The target was an Arc family DNA-binding protein from Pseudomonas.

Target sequence: MSDKKQQAAYPLRMPPSLREAVEQAAHESKRSVNAEIISRLELSLAAEQRLTEFISAERARELSDIVERNLPKKLRDAFQAEIYSAAQGGAGGVVVSGQYLGLDPDVEAHEAIMSDVVRELREAGYGADRFSFYEIDITFYPEEAAE

Starting antibody Fv, numbered sequentially along its heavy (H:) and light (L:) chains: VH: EVKLHQSGAELVNPGASVKISCKAPGYSATNLIIEWVKQRPGHGLEWIGEIQLGDGNTNYNEKFKDKATFTADTSSNTAYMQLSSLTSDDSAVYYCAKSSLAYWGQGTTVTVSS VL: DIELTQSPSSMYASLGERVTITCKASQDINNNLNWFQQKPGKSPKTLIYHATKLKDGVPSRFSGSGSGQDYSLIISSLEFEDMGIYYCLQGYSKTWTFGGGTKLELK

Structure prediction before any mutation:
């Protein structure tokens, strides 16, 4: 491409915890740290630009990637909080829902996210039974194991 | 597997009331919704309504709102359905279920005698 | 209320046969449709949720298809244990409604 020249560097000092988080995010998205930072800055600035003009379709796709990468963590954190609350109340199970957390049945990638969450719960030792697009029935005790 | 436990069969007179219990042991009352379903012999399934145990909120099928009353006891994780002014049309098996009808109780047969 | 028209009301089929049961909603229900199987004397069992998603533990010969108002349950190769009554359920509206049921009997 005719614009393959490297952009002039801007010296940026980040707190170590932020740097680690951005490096982790870049690894998970299979992008360079620089590309990850730029995309996130563009997402932030696009919120302001909605007051003045439309962003490009390419930029919208890049920003959407960041939002979609955050959805699994958002779901995991919310479900984990409900599990902790139920366990602290002495319960042996809880029903959780991603309905108000950004899951969309019309987005095929979101089905894979929920399948991954179910698998992770099962690997952590929970009974995890998906009974709708948004919802998981979670049990903390193993099923009665018949030998 | 989690099982819902319903109270036993009832034989009642016309005009009487009956109260069916449904216990969901071990679940947090938060987000716990119990659905109630009617099945008459030779007829299909009818959704009666639901109760959210955590806050007591109910949602009734309009057809049943003058027939059924839902209550809950969160300390025992028990939902109740009271059926009033019983007639022969109320003779049926009544199920409770949770998690969008993925888990069902064993059913409670109500027989309204002539 | 959203009405579900289930067809046929009953049918006979042979072992190994492909069986299709249909459910038509009175309005678009955006895939908020579940399929259930009920055997005599037993509680209903979920087969399919969200129109096309196979519930864990349900044999792969079962599948769901459709969108909008028109949905189908398909059994690719009928087995003896598949005899029973099948129901569709819409969960789109505040009041949930069942189809009338389809009794599936061995020919």
């Amino acid at each position: 491409m005719s614009d393959k020249k490297q952009q002039a560097a801007y010296p940026l000092r980040m707190p170590p915890s932020l740097r680690e988080a951005v490096e982790q995010a870049a690894h998970e998205s299979k992008r360079s740290v620089n590309a990850e930072i730029i995309s996130r800055l563009e997402l932030s600035l696009a919120a302001e630009q909605r007051l003045t003009e439309f962003i490009s379709a390419e930029r919208a796709r890049e920003l959407s990637d960041i939002v979609e990468r955050n959805l699994p963590k958002k779901l995991r954190d919310a479900f984990q909080a409900e599990i902790y609350s139920a366990a602290q109340g002495g319960a042996g199970g809880v029903v959780v829902s991603g309905q108000y957390l950004g899951l969309d049945p019309d987005v095929e990638a979101h089905e894979a996210i929920m399948s991954d969450v179910v698998r992770e719960l099962r690997e952590a030792g929970y009974g995890a039974d998906r009974f709708s697009f948004y919802e998981i029935d979670i049990t903390f005790y193993p099923e009665e194991a018949a030998e | 597997e989690v099982k819902l436990h319903q109270s036993g069969a009832e034989l009642v007179n016309p005009g009487a009331s009956v109260k069916i219990s449904c216990k969901a042991p071990g679940y947090s009352a938060t987000n716990l919704i119990i659905e109630w379903v009617k099945q008459r012999p030779g007829h299909g399934l009818e959704w009666i309504g639901e109760i959210q145990l955590g806050d007591g909120n109910t949602n009734y099928n309009e057809k049943f709102k003058d027939k059924a009353t839902f209550t809950a006891d969160t300390s025992s994780n028990t939902a109740y359905m009271q059926l009033s002014s019983l007639t022969s049309d109320d003779s049926a098996v009544y199920y409770c279920a949770k998690s969008s009808l993925a888990y069902w109780g064993q059913g409670t047969t109500v027989t309204v005698s002539s | 209320d959203i009405e579900l028209t289930q067809s046929p009301s009953s049918m006979y089929a042979s072992l190994g046969e492909r069986v299709t049961i249909t459910c038509k909603a009175s309005q678009d229900i955006n895939n908020n449709l579940n399929w259930f199987q009920q055997k005599p004397g037993k509680s209903p069992k979920t087969l399919i949720y969200h129109a096309t998603k196979l519930k864990d533990g349900v044999p792969s010969r079962f599948s769901g298809s459709g969108s909008g108002q028109d949905y189908s349950l398909i059994i690719s190769s009928l087995e003896f244990e598949d005899m029973g009554i099948y129901y569709c359920l819409q969960g789109y509206s505040k009041t949930w409604t069942f189809g009338g049921g389809t009794k599936l009997e061995l020919k």

All structures and binding effects described here came from computation, and none was measured.

## Variant 1: H:28 and H:30

With H:p.Ser28Asn/H:p.Thr30Val, predicted affinity fell. In the parent sequence, H:Ser28 of CDR-H1 lay against target Ala86 and Val94 and made a backbone hydrogen bond to Gly93, while H:Thr30 only grazed Val94. The variant could not be placed reliably, leaving its contacts and each mutation's share unknown.

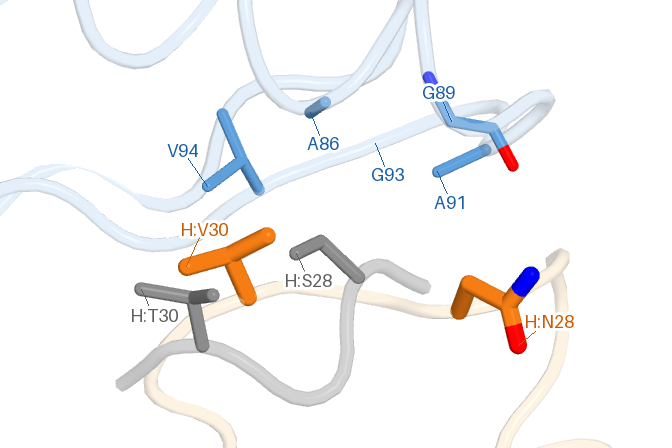
H:p.Ser28Asn/H:p.Thr30Val overlaid on the parent pose near target Ala86, Gly93 and Val94, with old side chains gray, new ones orange and target residues blue. Throughout, dashed lines are the polar contacts of just the one model drawn; the text goes by what most predictions agree on, which may be fewer bonds.

## Variant 2: H:27 and H:31

H:p.Tyr27Trp/H:p.Asn31Val lowered predicted affinity sharply. H:Tyr27 had rested on target Gly93, Val94, Asp137 and Thr139 and hydrogen-bonded to Asp137. H:Asn31 had hydrogen-bonded to target Glu82 and the Val95 backbone. No dependable pose emerged, but the bulkier tryptophan lacks the hydroxyl and valine lacks the amide, so either could have been costly.

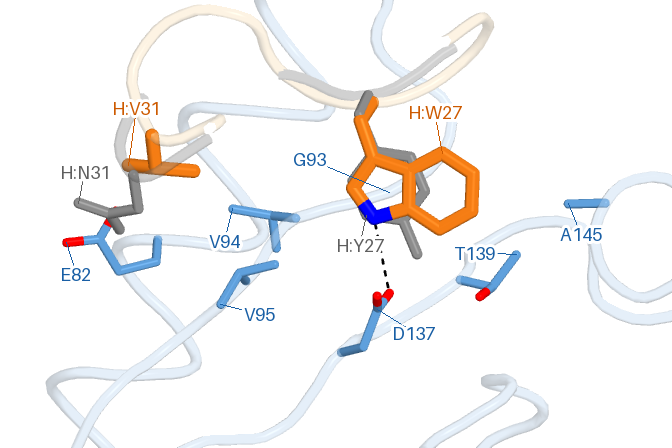
H:p.Tyr27Trp/H:p.Asn31Val with target Glu82, Gly93, Val94, Val95, Asp137 and Thr139.

## Variant 3: H:27

Predicted affinity fell steeply with H:p.Tyr27Asp alone, and the binding mode was unresolved. Aspartate probably could not replace the ring that had spanned target Val94 and Asp137, and its negative charge would be unwelcome near the latter.

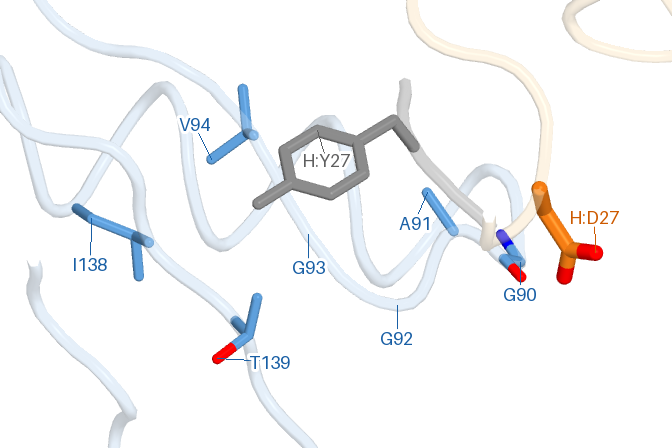
H:p.Tyr27Asp overlaid on the parent pose near target Gly93, Val94 and Thr139.

## Variant 4: H:27 and H:103

H:p.Tyr27Asp/H:p.Tyr103His also produced a large fall in predicted affinity. H:Tyr103 of CDR-H3 had lain against target Asp129 and Asp137, hydrogen-bonding to the former. The new pose was uncertain, and because H:p.Tyr27Asp was damaging by itself, the histidine's effect could not be judged.

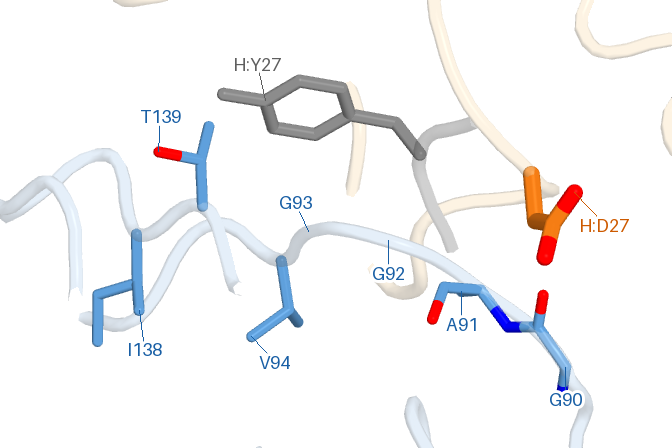
H:p.Tyr27Asp from the double mutant, overlaid on the parent pose near target Gly93, Val94 and Thr139.

## Variant 5: L:49

The framework mutation L:p.Tyr49Leu greatly reduced predicted affinity. The tyrosine had sat against target Phe131 and Ser132. Although no reliable pose was obtained, the result suggested that hydrophobicity was not enough here and that the ring's reach or flat face mattered.

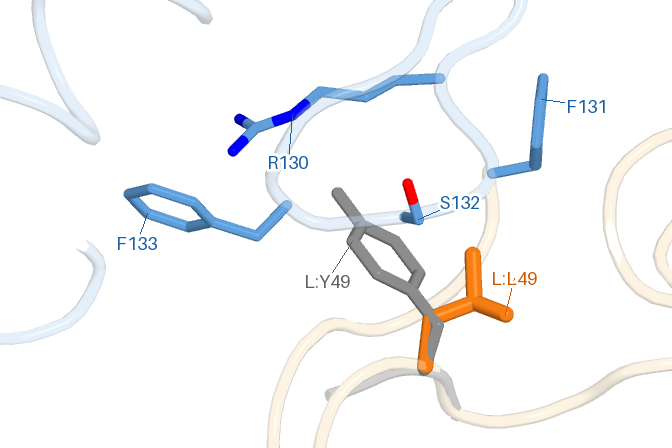
L:p.Tyr49Leu overlaid on the parent pose near target Phe131 and Ser132.

## Variant 6: H:99

After H:p.Ser99Tyr, predicted affinity dropped far below that of the parent sequence. The small CDR-H3 serine had touched target Phe131 while hydrogen-bonding to Asp137. A tyrosine ring may have been too large for that space, though the variant's placement was too uncertain to confirm a clash.

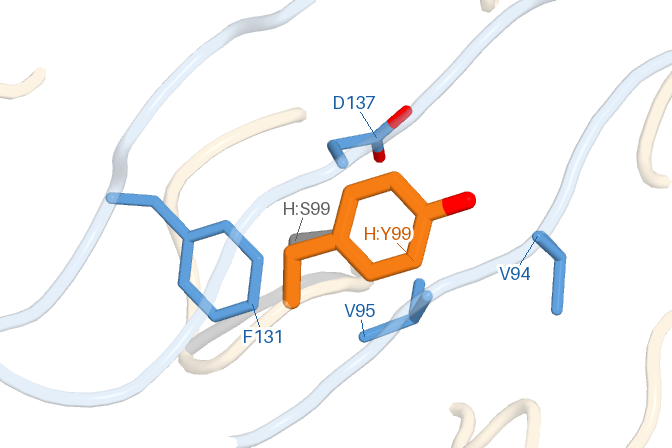
H:p.Ser99Tyr overlaid on the parent pose near target Val94, Val95, Phe131 and Asp137.

## Variant 7: H:99 and L:55

Predicted affinity rose with H:p.Ser99Asn/L:p.Lys55Arg, which became the parent sequence. H:Asn99 kept serine's contact with target Phe131 and its hydrogen bond to Asp137, and also pressed against Asp137. In CDR-L2, L:Arg55 preserved the salt bridge to target Asp129 but gave up lysine's contact with Phe131. A closer-fitting amide or arginine's pairing with the carboxylate could explain the gain, but neither was tested alone.

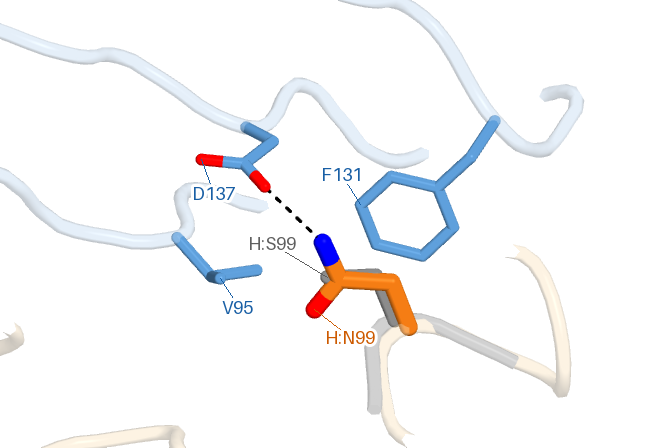
H:p.Ser99Asn with target Val95, Phe131 and Asp137.

## Variant 8: H:52

H:p.Gln52Asn raised predicted affinity and was carried forward. Neither amide at this CDR-H2 position touched the target consistently, so the contacts did not explain the rise.

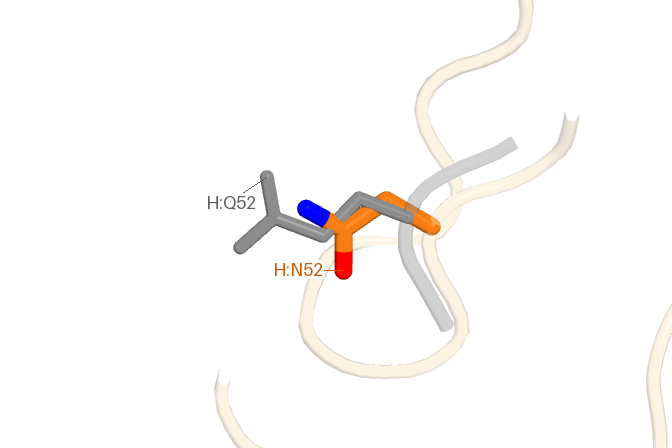
H:p.Gln52Asn, with no target residue close enough to draw.

## Variant 9: L:50 and L:56

The CDR-L2 pair L:p.His50Val/L:p.Asp56Tyr lowered predicted affinity, and the antibody took a different pose. L:His50 had contacted target Pro105 and Phe133, whereas valine merely brushed Arg130 and Phe131. L:Tyr56 lost aspartate's salt bridge to target Arg122. It lay instead against Gly127, Ala128, Asp137 and Thr139, with hydrogen bonds to Ala128, Asp129 and Asp137. These new contacts apparently did not compensate for the original arrangement.

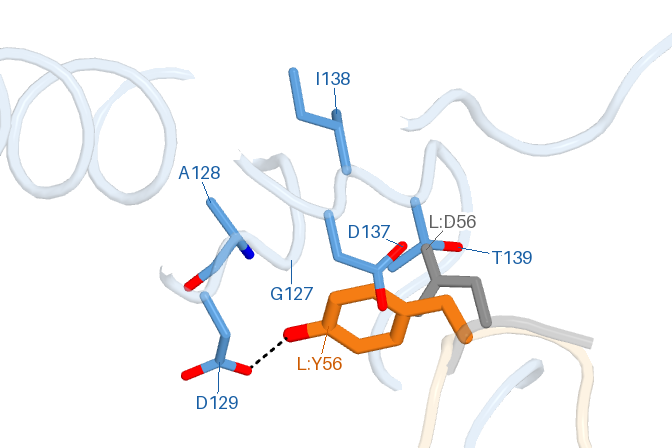
L:p.Asp56Tyr near target Ala128, Asp129, Asp137 and Thr139, with the parent antibody overlaid on the new pose.

## Variant 10: H:28 and H:33

H:p.Ser28Pro/H:p.Ile33Thr left predicted affinity essentially unchanged and was not retained. H:Pro28 touched target Ala91 in place of Ala86 and Val94 and, lacking a backbone NH, made no hydrogen bond to Gly93. Position H:33 had no stable contact before or after.

Elsewhere, H:Tyr27 traded target Thr139 for Val95, H:Asn31 gained Val94 but lost its bond to Glu82, and H:Ser100 left Phe131. The gains and losses may have balanced.

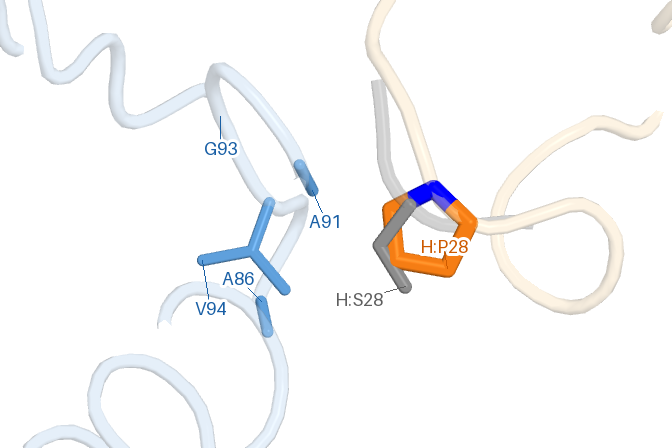
H:p.Ser28Pro with target Ala86, Ala91, Gly93 and Val94.

## Variant 11: H:99

Predicted affinity fell with H:p.Asn99Ala. Alanine still touched target Phe131 but lost both the hydrogen bond and the packing with Asp137. Together with the tyrosine result, this pointed to a site suited to a compact hydrogen-bond donor.

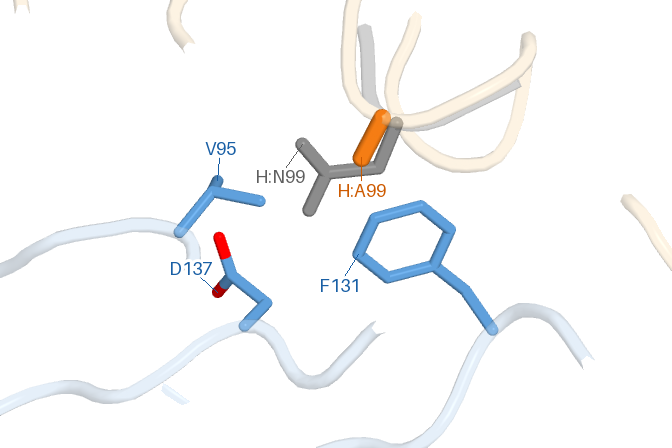
H:p.Asn99Ala with target Val95, Phe131 and Asp137.

## Variant 12: H:30 and H:99

H:p.Thr30Arg/H:p.Asn99Ala likewise reduced predicted affinity. H:Arg30 formed a salt bridge with target Glu82, which threonine had only skimmed, but the neighboring H:Asn31 lost its hydrogen bond to that glutamate. H:Ala99 again failed to engage target Asp137. The arginine thus seemed to exchange one polar contact for another without making up for the alanine.

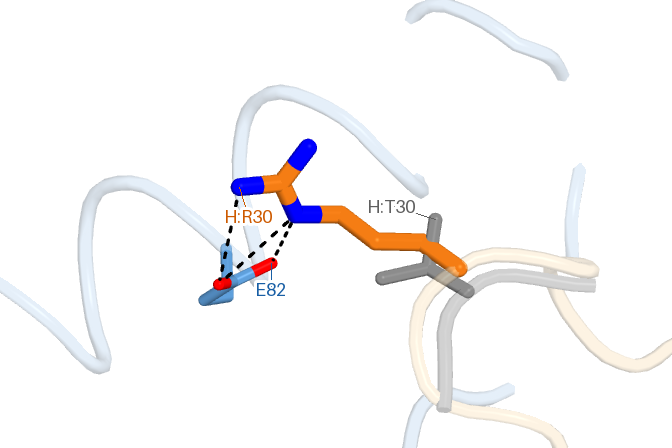
H:p.Thr30Arg with target Glu82.

## Variant 13: H:31

With H:p.Asn31Leu, predicted affinity declined. Leucine lay against target Val95 and Val96 but could not reproduce asparagine's hydrogen bonds to Glu82 and the Val95 backbone. Despite the surrounding valines, the position appeared to favor a polar side chain, consistent with the earlier pair containing H:Val31.

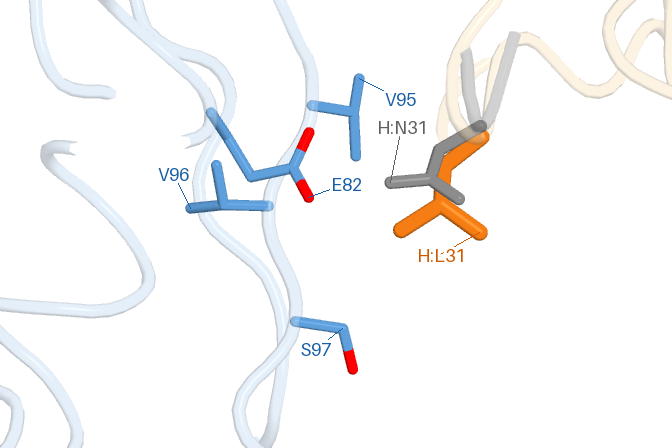
H:p.Asn31Leu with target Glu82, Val95, Val96 and Ser97.

## Variant 14: H:28

H:p.Ser28Leu brought a fall in predicted affinity. Leucine touched target Ala91 instead of Ala86 and Val94, and the backbone bonds from both H:28 and H:Gly26 to Gly93 disappeared. H:Tyr27 also lost contact with target Thr139, and H:Asn31 its packing on Val95. The larger side chain probably eased the loop off the target strand, a disturbance that the compact proline may have limited.

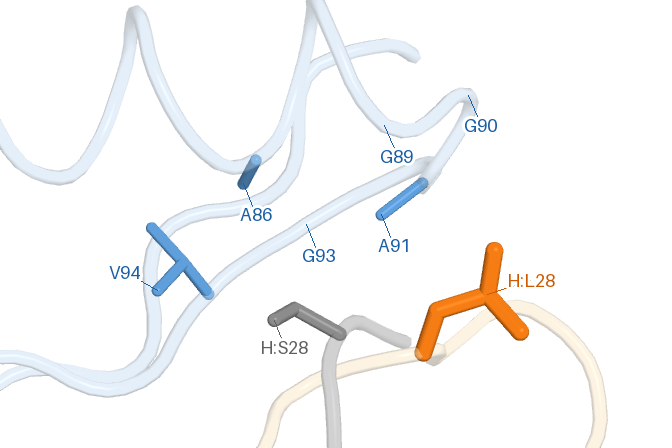
H:p.Ser28Leu with target Ala86, Ala91, Gly93 and Val94.

## Variant 15: H:100 and L:91

H:p.Ser100Lys/L:p.Gly91Leu increased predicted affinity and became the parent sequence. In CDR-H3, H:Lys100 maintained serine's contact with target Phe131 and added a salt bridge to Glu135. Position L:91 in CDR-L3 had no persistent target contact as either residue. Lysine's long, positively tipped chain offered the likelier explanation, although an indirect contribution from leucine could not be excluded.

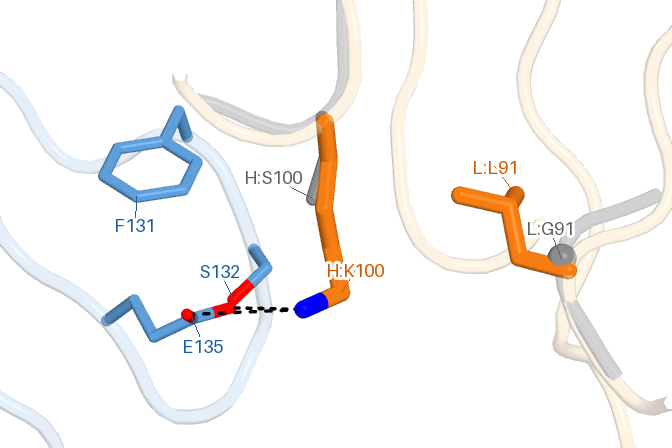
H:p.Ser100Lys/L:p.Gly91Leu with target Phe131, Ser132 and Glu135.

## Variant 16: H:57 and L:31

Predicted affinity held about level with H:p.Asn57Asp/L:p.Asn31Lys, and the parent sequence was kept. These CDR-H2 and CDR-L1 positions made no lasting target contact before or after, so the new charges presumably had no partner on the target.

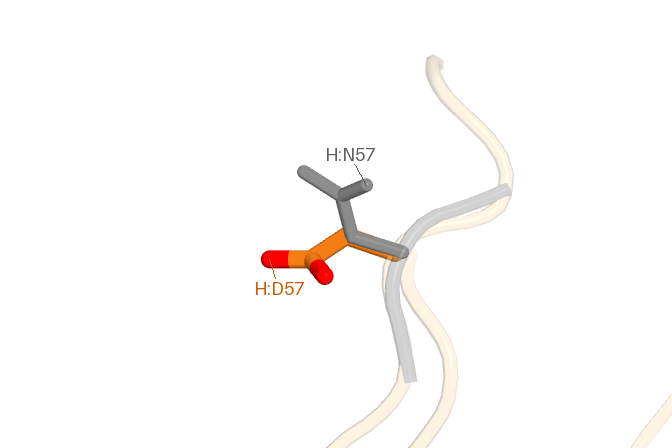
H:p.Asn57Asp, with no target residue near enough to show.

## Variant 17: H:103 and L:49

For H:p.Tyr103His/L:p.Tyr49Gly, predicted affinity fell. H:His103 retained the hydrogen bond to target Asp129 but no longer packed against it, and L:Gly49 lost tyrosine's contacts with Phe131 and Ser132. Reduced packing was a plausible cause, in line with the L:Leu49 result, though the two mutations' effects were not separated.

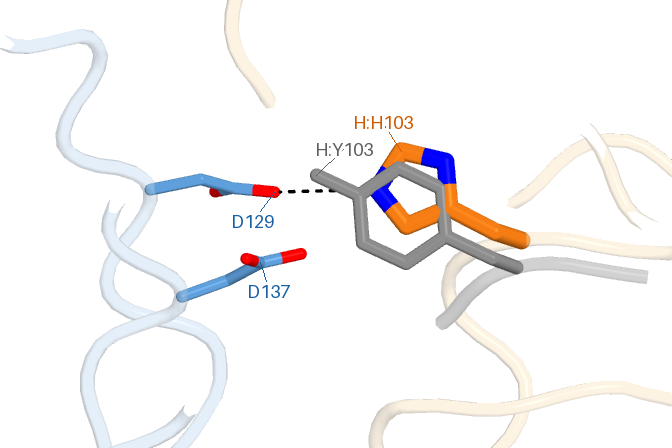
H:p.Tyr103His with target Asp129 and Asp137.

## Final design and target preferences

Variant 15 was the best design overall, carrying H:p.Gln52Asn/H:p.Ser99Asn/H:p.Ser100Lys/L:p.Lys55Arg/L:p.Gly91Leu. Its predicted affinity was far above that of the starting antibody, and its interface was modelled with moderate confidence.

Final sequence: VH: EVKLHQSGAELVNPGASVKISCKAPGYSATNLIIEWVKQRPGHGLEWIGEINLGDGNTNYNEKFKDKATFTADTSSNTAYMQLSSLTSDDSAVYYCAKNKLAYWGQGTTVTVSS VL: DIELTQSPSSMYASLGERVTITCKASQDINNNLNWFQQKPGKSPKTLIYHATKLRDGVPSRFSGSGSGQDYSLIISSLEFEDMGIYYCLQLYSKTWTFGGGTKLELK

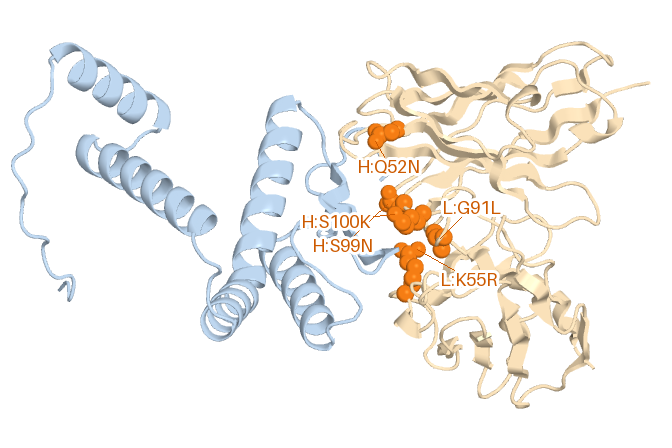
The final complex, with the target pale blue, the antibody pale orange and side chains that differ from the start as orange spheres.

The predictions favored positive charges and hydrogen-bond donors facing the target's acidic strand residues: H:Lys98 and a compact donor such as H:Asn99 at Asp137, H:Lys100 at Glu135, and L:Arg55 and H:Tyr103 at Asp129. The charges were reversed at target Arg122, which paired with L:Asp56. Target Phe131 formed the central packing site, met by H:Asn99, H:Lys100, H:Ala102 and the aromatic L:Tyr49.

Along target Gly92 to Val95, the predictions favored a closely seated CDR-H1, with backbone bonds from H:Gly26, tyrosine at H:27, a compact residue at H:28 and a polar H:Asn31 that also reached Glu82. They disfavored aspartate at H:27, leucine at H:28, H:31 or L:49, and both a bulky ring and a nonpolar stub at H:99. New contacts generally did not pay when they came at the expense of existing hydrogen bonds or salt bridges.